A binder for this site had to cover exposed aromatic and methionine side chains while accommodating the arginines and glutamates around them, so it needed both nonpolar fit and compatible charge. The target was an antitoxin Xre/MbcA/ParS-like toxin-binding domain-containing protein. All structures and effects on binding were computed with a model, not measured.

Target sequence: MKSHRDAKDSARDPRKVIAQLGTTGDELARTLGLDKDATRRMESDDIQRRIGSMLEVLSKVEPRFGSMIMAYAWYRFEPLSGFSGETAMELVRCDRVQDVLTYIDAVNAGVHA

Starting minibinder: SLREEVRRLMAEAEMLMIKVLEVGPFASDEEAEAAERLHARVSSIANAIMDGEGEYADHREKLRALIEELRKALARRRASQ

Backbone model:
């Protein structure tokens, strides 16, 4: 029985996520990989899946930064060691959420310089 | 690599901007507007990097200058309580 810090269903509302992360709709769309206007299957289920994956990572790393807003800055821009300069955001957009979660576990286990 | 360095600088600029905004109420509308102009500059570079626009070396130079301004802004905000 796994207890992630899942956002409540209403908290996966894009407007609530925007407020929680201190971001904008346009910026969030870029983060989620929605800024390409491919019209294929950009519907609410795909958006919810992308939000869910992002929030899973943010919730896991947030204690390290003390706020979701700071975690979001890390998510978008900090290059992860061992990933050729790729960020958590880029890895999640490529369906590599587990690689990011494993990385966070390794960092939390006290692998510090 | 230059790409990794620019990304670290971008993350630092974002985090400094958040700290500037979190200190508390601004002492004046003038101060709030100055902070918003800094925020717009941070966002502009972030968007350019995300969109693959411009050269990484140019982003690096701009980010180093911006980080210096953000550190000064943060110091001023903390000093004014």
């Amino acid at each position: 029985m796994k207890s992630h810090r899942d956002a409540k269903d209403s908290a996966r509302d894009p407007r609530k996520v925007i407020a929680q992360l201190g971001t904008t709709g346009d910026e969030l769309a870029r983060t989620l990989g929605l800024d390409k206007d491919a019209t294929r299957r950009m519907e609410s289920d795909d958006i919810q899946r992308r939000i869910g994956s992002m929030l899973e990572v943010l919730s896991k790393v947030e204690p390290r930064f003390g706020s979701m807003i700071m975690a979001y800055a890390w998510y978008r821009f900090e290059p992860l060691s061992g990933f050729s300069g790729e960020t958590a955001m880029e890895l999640v957009r490529c369906d590599r959420v587990q690689d990011v979660l494993t990385y966070i576990d390794a960092v939390n286990a006290g692998v510090h310089a | 690599s230059l790409r990794e360095e620019v990304r670290r600088l971008m993350a630092e600029a974002e985090m400094l901007m958040i700290k500037v905004l979190e200190v508390g109420p601004f002492a004046s509308d003038e101060e709030a507007e100055a902070a918003e102009r800094l925020h717009a500059r941070v966002s502009s570079i972030a968007n350019a990097i995300m969109d693959g626009e411009g050269e990484y070396a140019d982003h690096r130079e701009k980010l180093r200058a911006l980080i210096e301004e953000l550190r000064k802004a943060l110091a001023r905000r903390r000093a004014s309580q």

The binder met the target with the first two of its three helices. Each variant was made from the best design so far, called the parent. Below, replaced residues belong to the binder and the partners they touched belong to the target.

The first variant changed methionine 50 to isoleucine in helix 2, where the methionine lay against target Arg30, Phe77 and Met89. The model judged it more likely to bind, and it became the parent. Ile50 kept the same partners, so its branched, less flexible side chain may simply have fitted them better.

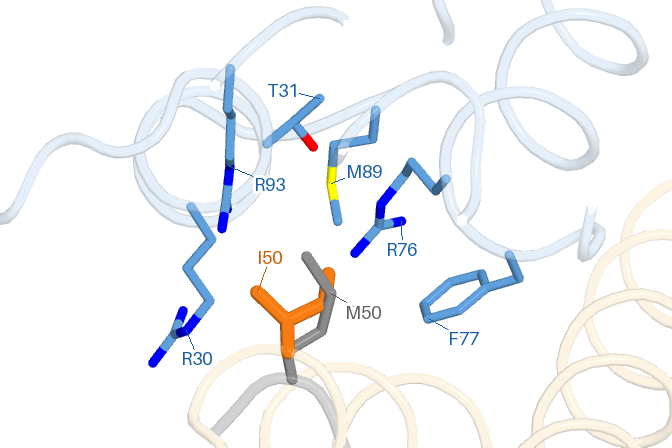
Methionine 50 to isoleucine, with the old side chain gray, the new one orange, and target residues including Arg30, Phe77 and Met89 blue. Throughout, dashed lines are the polar contacts of just the one model drawn; the discussion ignores those that don't recur across predictions.

In helix 1, methionine 10 to tyrosine replaced a side chain resting on target Phe77. Predicted binding became far less likely. No reliable pose emerged; perhaps the rigid ring could not settle where the flexible methionine had.

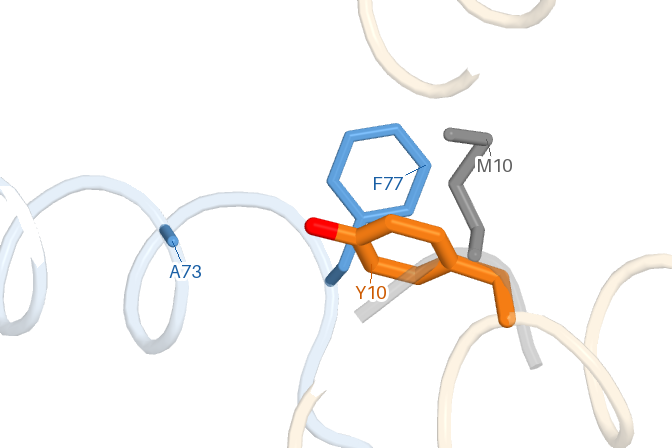
Methionine 10 to tyrosine, near target Ala73 and Phe77.

Methionine 10 to tyrosine was then paired with aspartate 51 to asparagine, which neutralized a salt-bridge partner of target Arg30. This variant was also far less likely to bind, by the model, and had no dependable pose. Tyrosine alone had already done that much, leaving the asparagine's effect unknown.

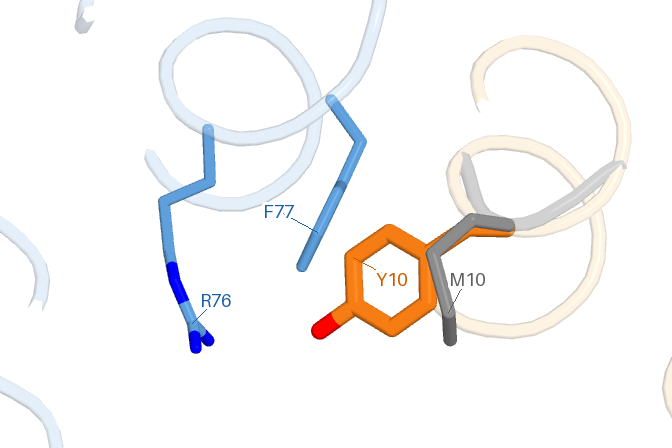
Methionine 10 to tyrosine, laid onto the parent's pose beside target Arg76 and Phe77.

Methionine 10 to glycine and lysine 19 to glutamate altered contacts with target Phe77 and Met70, respectively. The model rated binding much less likely. Both new residues only grazed those partners, binder Lys19's positive charge was reversed, and binder Glu14 sat close to the like-charged target Glu27. Lost packing was a plausible cause, though it could not be assigned to either replacement.

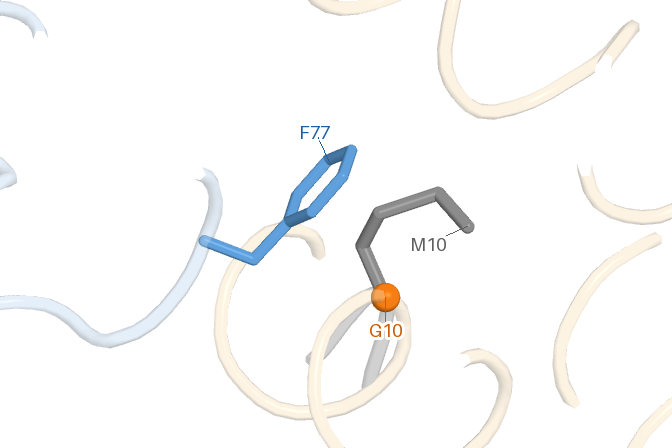
Methionine 10 to glycine, beside target Phe77.

Isoleucine 50 to leucine rearranged the side chain touching target Arg30, Phe77 and Met89. The variant came out less likely to bind in the model. Its partners were unchanged and offered no explanation, although the position of the branch may have mattered.

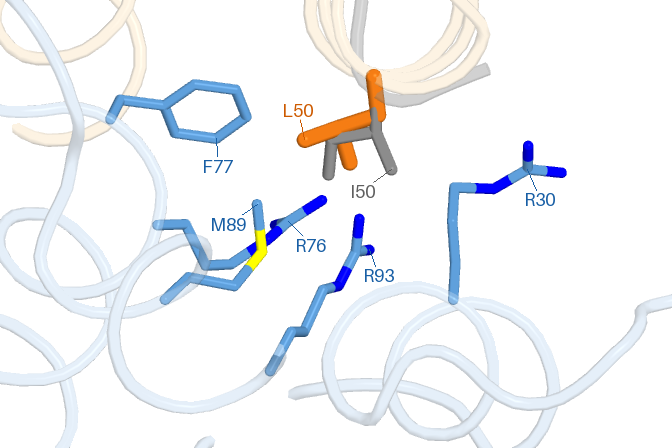
Isoleucine 50 to leucine, among target Arg30, Phe77 and Met89.

Arginine 8 to proline came with lysine 19 to isoleucine, at positions that had leaned on target Pro79 and Met70. Computed binding was far less likely, and the binder could not be placed with confidence. Proline lacks the backbone hydrogen that a helix needs and may have disturbed helix 1, but it was not tested alone.

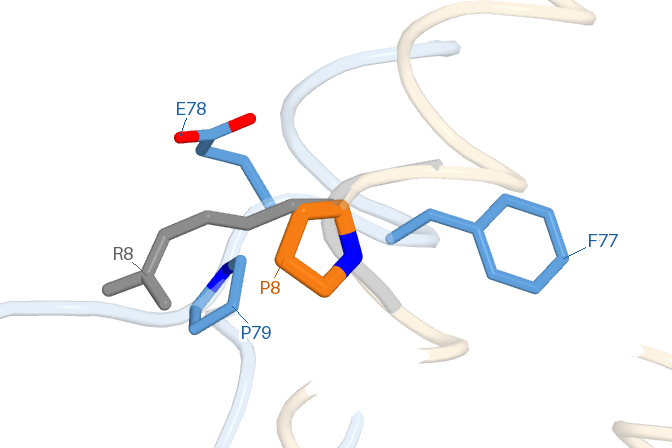
Arginine 8 to proline, near target Phe77, Glu78 and Pro79.

The next variant combined alanine 46 to glycine, against target Phe77, with serine 80 to glutamine, which lay in helix 3 without a lasting target contact. It was more likely to bind, by the model, and both replacements were carried forward. Gly46 scarcely reached Phe77, Gln80 stayed off the interface, and binder Glu14 gained packing on target Ala73. Removing the methyl group may have let the helices settle differently, though neither replacement was isolated.

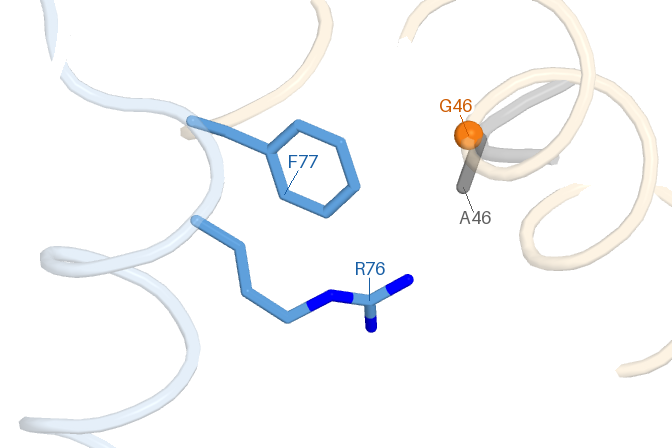
Alanine 46 to glycine, beside target Arg76 and Phe77.

Glutamate 14 to asparagine was combined with isoleucine 50 to tryptophan. The glutamate had touched target Ala73 and Phe77 and formed a salt bridge with Arg76, while the isoleucine met Arg30, Phe77 and Met89. The predicted chance of binding fell steeply. Without a trustworthy pose, crowding by the large indole remained only a guess.

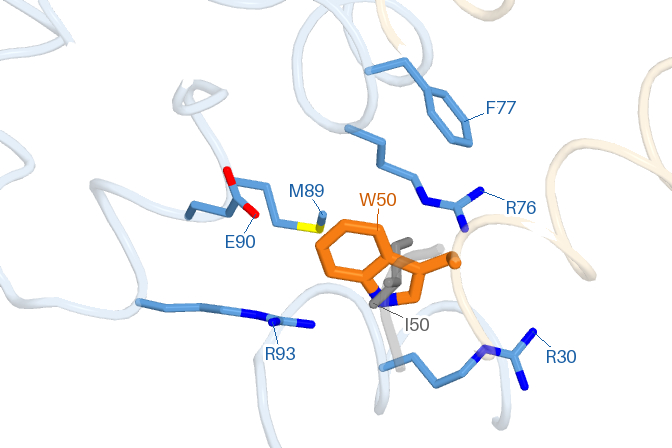
Isoleucine 50 to tryptophan, among target Arg30, Arg76, Phe77 and Met89.

Glutamate 14 to aspartate shortened the partner of target Arg76, while asparagine 47 to aspartate charged a residue lying against target Arg30. The model found binding about as likely as before, and the parent stayed. Asp14 kept its packing but lost the salt bridge; Asp47 paired with Arg30 and Arg76 but approached target Glu27. These gains and losses may have cancelled.

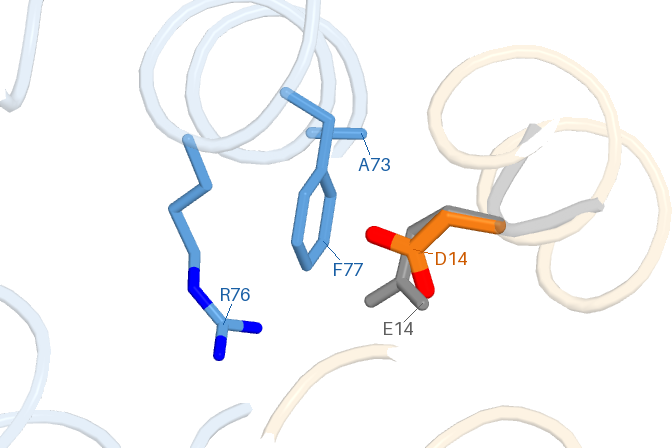
Glutamate 14 to aspartate, near target Ala73, Arg76 and Phe77.

Glutamate 14 to tryptophan and glycine 46 to methionine enlarged two residues beside target Phe77, the first also paired with Arg76. By the model, this variant was much less likely to bind. Its pose was uncertain, and the combined bulk may have left too little room for Phe77.

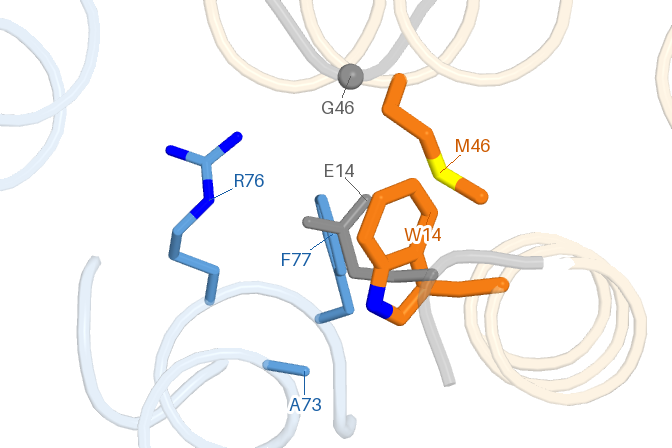
Glutamate 14 to tryptophan and glycine 46 to methionine, around target Ala73, Arg76 and Phe77.

Methionine 15 to isoleucine changed a side chain spanning target Phe65, Met70, Ala73 and Trp74, and was joined by asparagine 47 to aspartate beside Arg30. Binding was predicted to be far less likely. Asp47 formed a salt bridge with Arg30, but Ile15 merely brushed Ala73. Because Asp47 had been tolerated in another pairing, the vacated hydrophobic patch seemed the likelier cause.

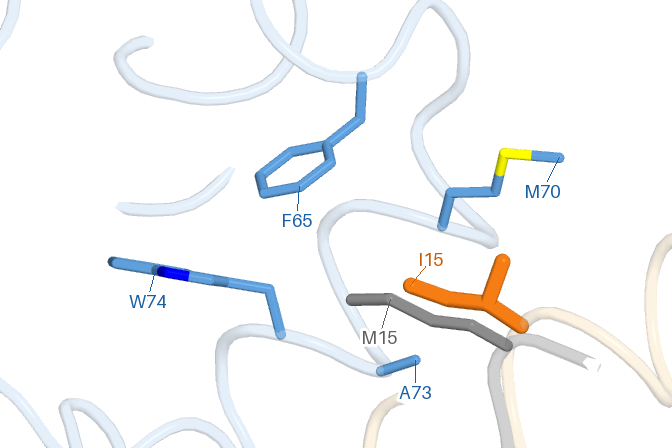
Methionine 15 to isoleucine, facing target Phe65, Met70, Ala73 and Trp74.

At the same patch, methionine 15 to phenylalanine was tried with tyrosine 56 to leucine, a helix 3 position with no regular target partner. The modelled likelihood of binding hardly moved, and neither was kept. Phe15 retained Met70, Ala73 and Trp74 but missed Phe65, while binder Glu14 lost target Ala73 and Arg76. The ring apparently covered enough of the patch to stand in for methionine.

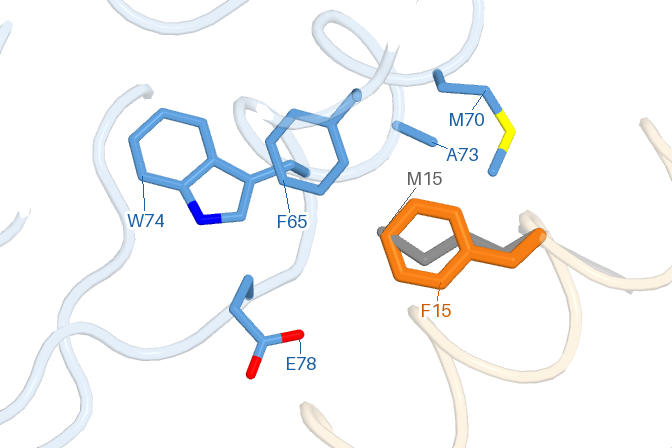
Methionine 15 to phenylalanine, facing target Phe65, Met70, Ala73 and Trp74.

Isoleucine 50 to lysine introduced a positive charge at the contact with target Arg30, Phe77 and Met89. The model considered binding far less likely and found no convincing pose. Possibly the ammonium group lacked polar partners to offset its position near Arg30 and nonpolar side chains.

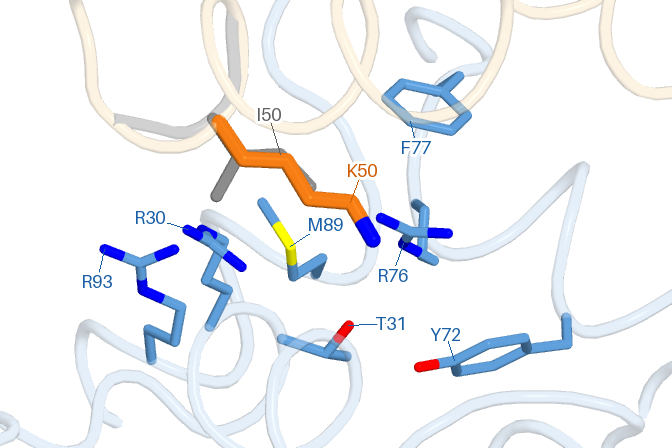
Isoleucine 50 to lysine, laid onto the parent's pose among target Arg30, Arg76, Phe77 and Met89.

Arginine 8 to methionine removed the charge from a residue resting on target Pro79. This made binding less likely, by the model. Met8 still met Pro79; elsewhere, binder Asn47 gained a hydrogen bond to target Arg30 and binder Glu14 left target Ala73. The contacts gave no clear cause, though attraction to nearby target Glu78 may have been lost.

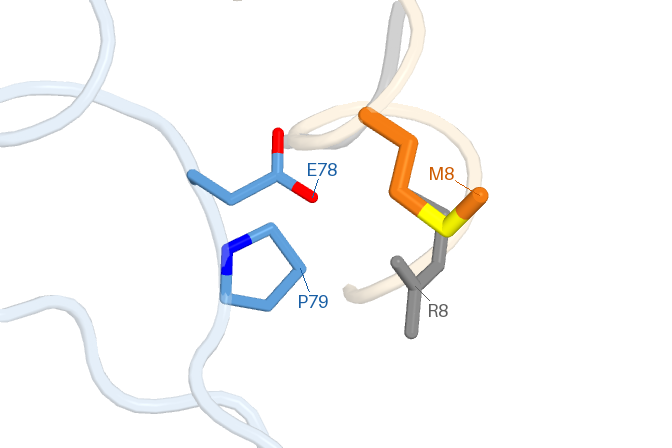
Arginine 8 to methionine, beside target Glu78 and Pro79.

Glutamate 4 to isoleucine and arginine 7 to lysine both changed residues hydrogen-bonded to the backbone of target Gly85. The arginine had also touched Pro79 and Thr87 and paired with Glu90. The model found this variant more likely to bind, making it the new parent. Ile4 lay against Pro79 and Gly85, and Lys7 kept the arginine's partners except Thr87, although binder Arg3 lost its salt bridge to Glu90. Nonpolar cover for the loop may have helped, but the two replacements were not separated.

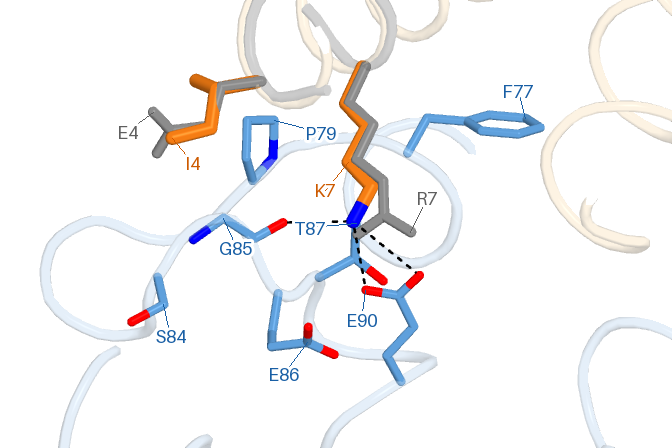
Glutamate 4 to isoleucine and arginine 7 to lysine, along target Pro79, Gly85, Thr87 and Glu90.

Glutamate 14 to glutamine and aspartate 51 to serine neutralized the salt-bridge partners of target Arg76 and Arg30. Predicted binding was about equally likely, so the parent remained. Gln14 rested on Ala73 and Phe77, Ser51 hardly reached Arg30, and binder Ile50 gained contact with Arg76. The salt bridges were perhaps worth little, or the new packing compensated.

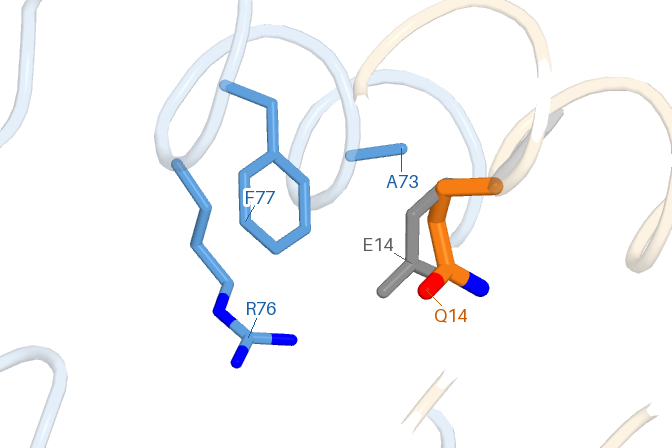
Glutamate 14 to glutamine, near target Ala73, Arg76 and Phe77.

Arginine 3 to threonine was paired with isoleucine 50 to arginine. Arg3 had engaged target Ser84, Gly85 and Glu86, and Ile50 had rested on Phe77 and Met89. The model saw essentially no change in the likelihood of binding, and the parent was retained. Thr3 had no lasting contact. Arg50 packed against Phe77, Met89 and the like-charged Arg30 and Arg76, forming a salt bridge to target Glu27 and a hydrogen bond to Thr31. Those polar partners might explain why arginine was tolerated here when lysine, in an earlier parent, was not.

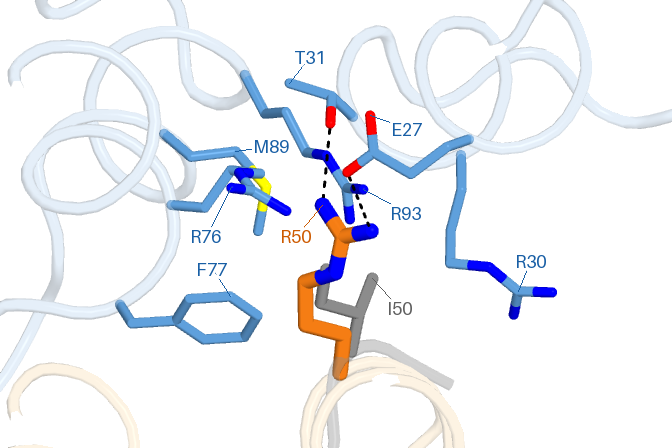
Isoleucine 50 to arginine, among target Glu27, Arg30, Thr31, Arg76, Phe77 and Met89.

The best design carried glutamate 4 to isoleucine, arginine 7 to lysine, alanine 46 to glycine, methionine 50 to isoleucine and serine 80 to glutamine. By the model it was far more likely to bind than the start, with a confidently predicted interface.

Final sequence: SLRIEVKRLMAEAEMLMIKVLEVGPFASDEEAEAAERLHARVSSIGNAIIDGEGEYADHREKLRALIEELRKALARRRAQQ

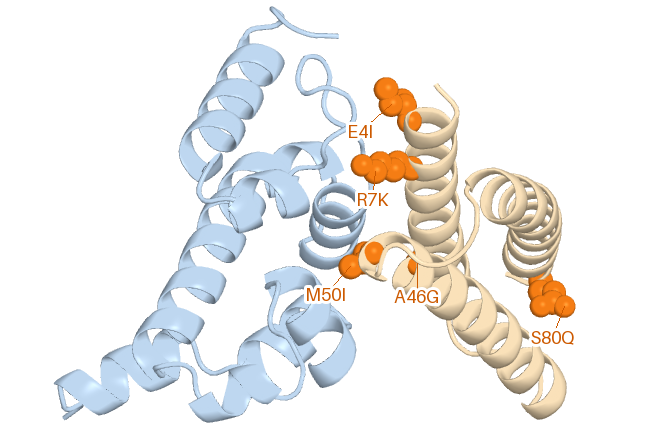
The final complex, with the target pale blue, the binder pale orange and side chains that differ from the start as orange spheres.

The predictions favored a closely fitted nonpolar surface around target Phe77, built from binder Met10, Ala11 and Ile50, with a small residue at 46. The target's Met70 and Trp74 patch called for reach at binder position 15, from methionine or phenylalanine. Along the target loop from Pro79 to Gly85, they favored binder Ile4 together with Lys7, and arginine at 8. The binder's polar positions 14, 47 and 51 accepted some changes of charge without predicted gain. The clearest things to avoid were tyrosine at 10 and lysine at 50, followed by leucine at 50 and methionine at 8. On the evidence of paired replacements only, the predictions also disfavored proline in helix 1, shortened side chains at 10 or 15, and tryptophan beside target Phe77.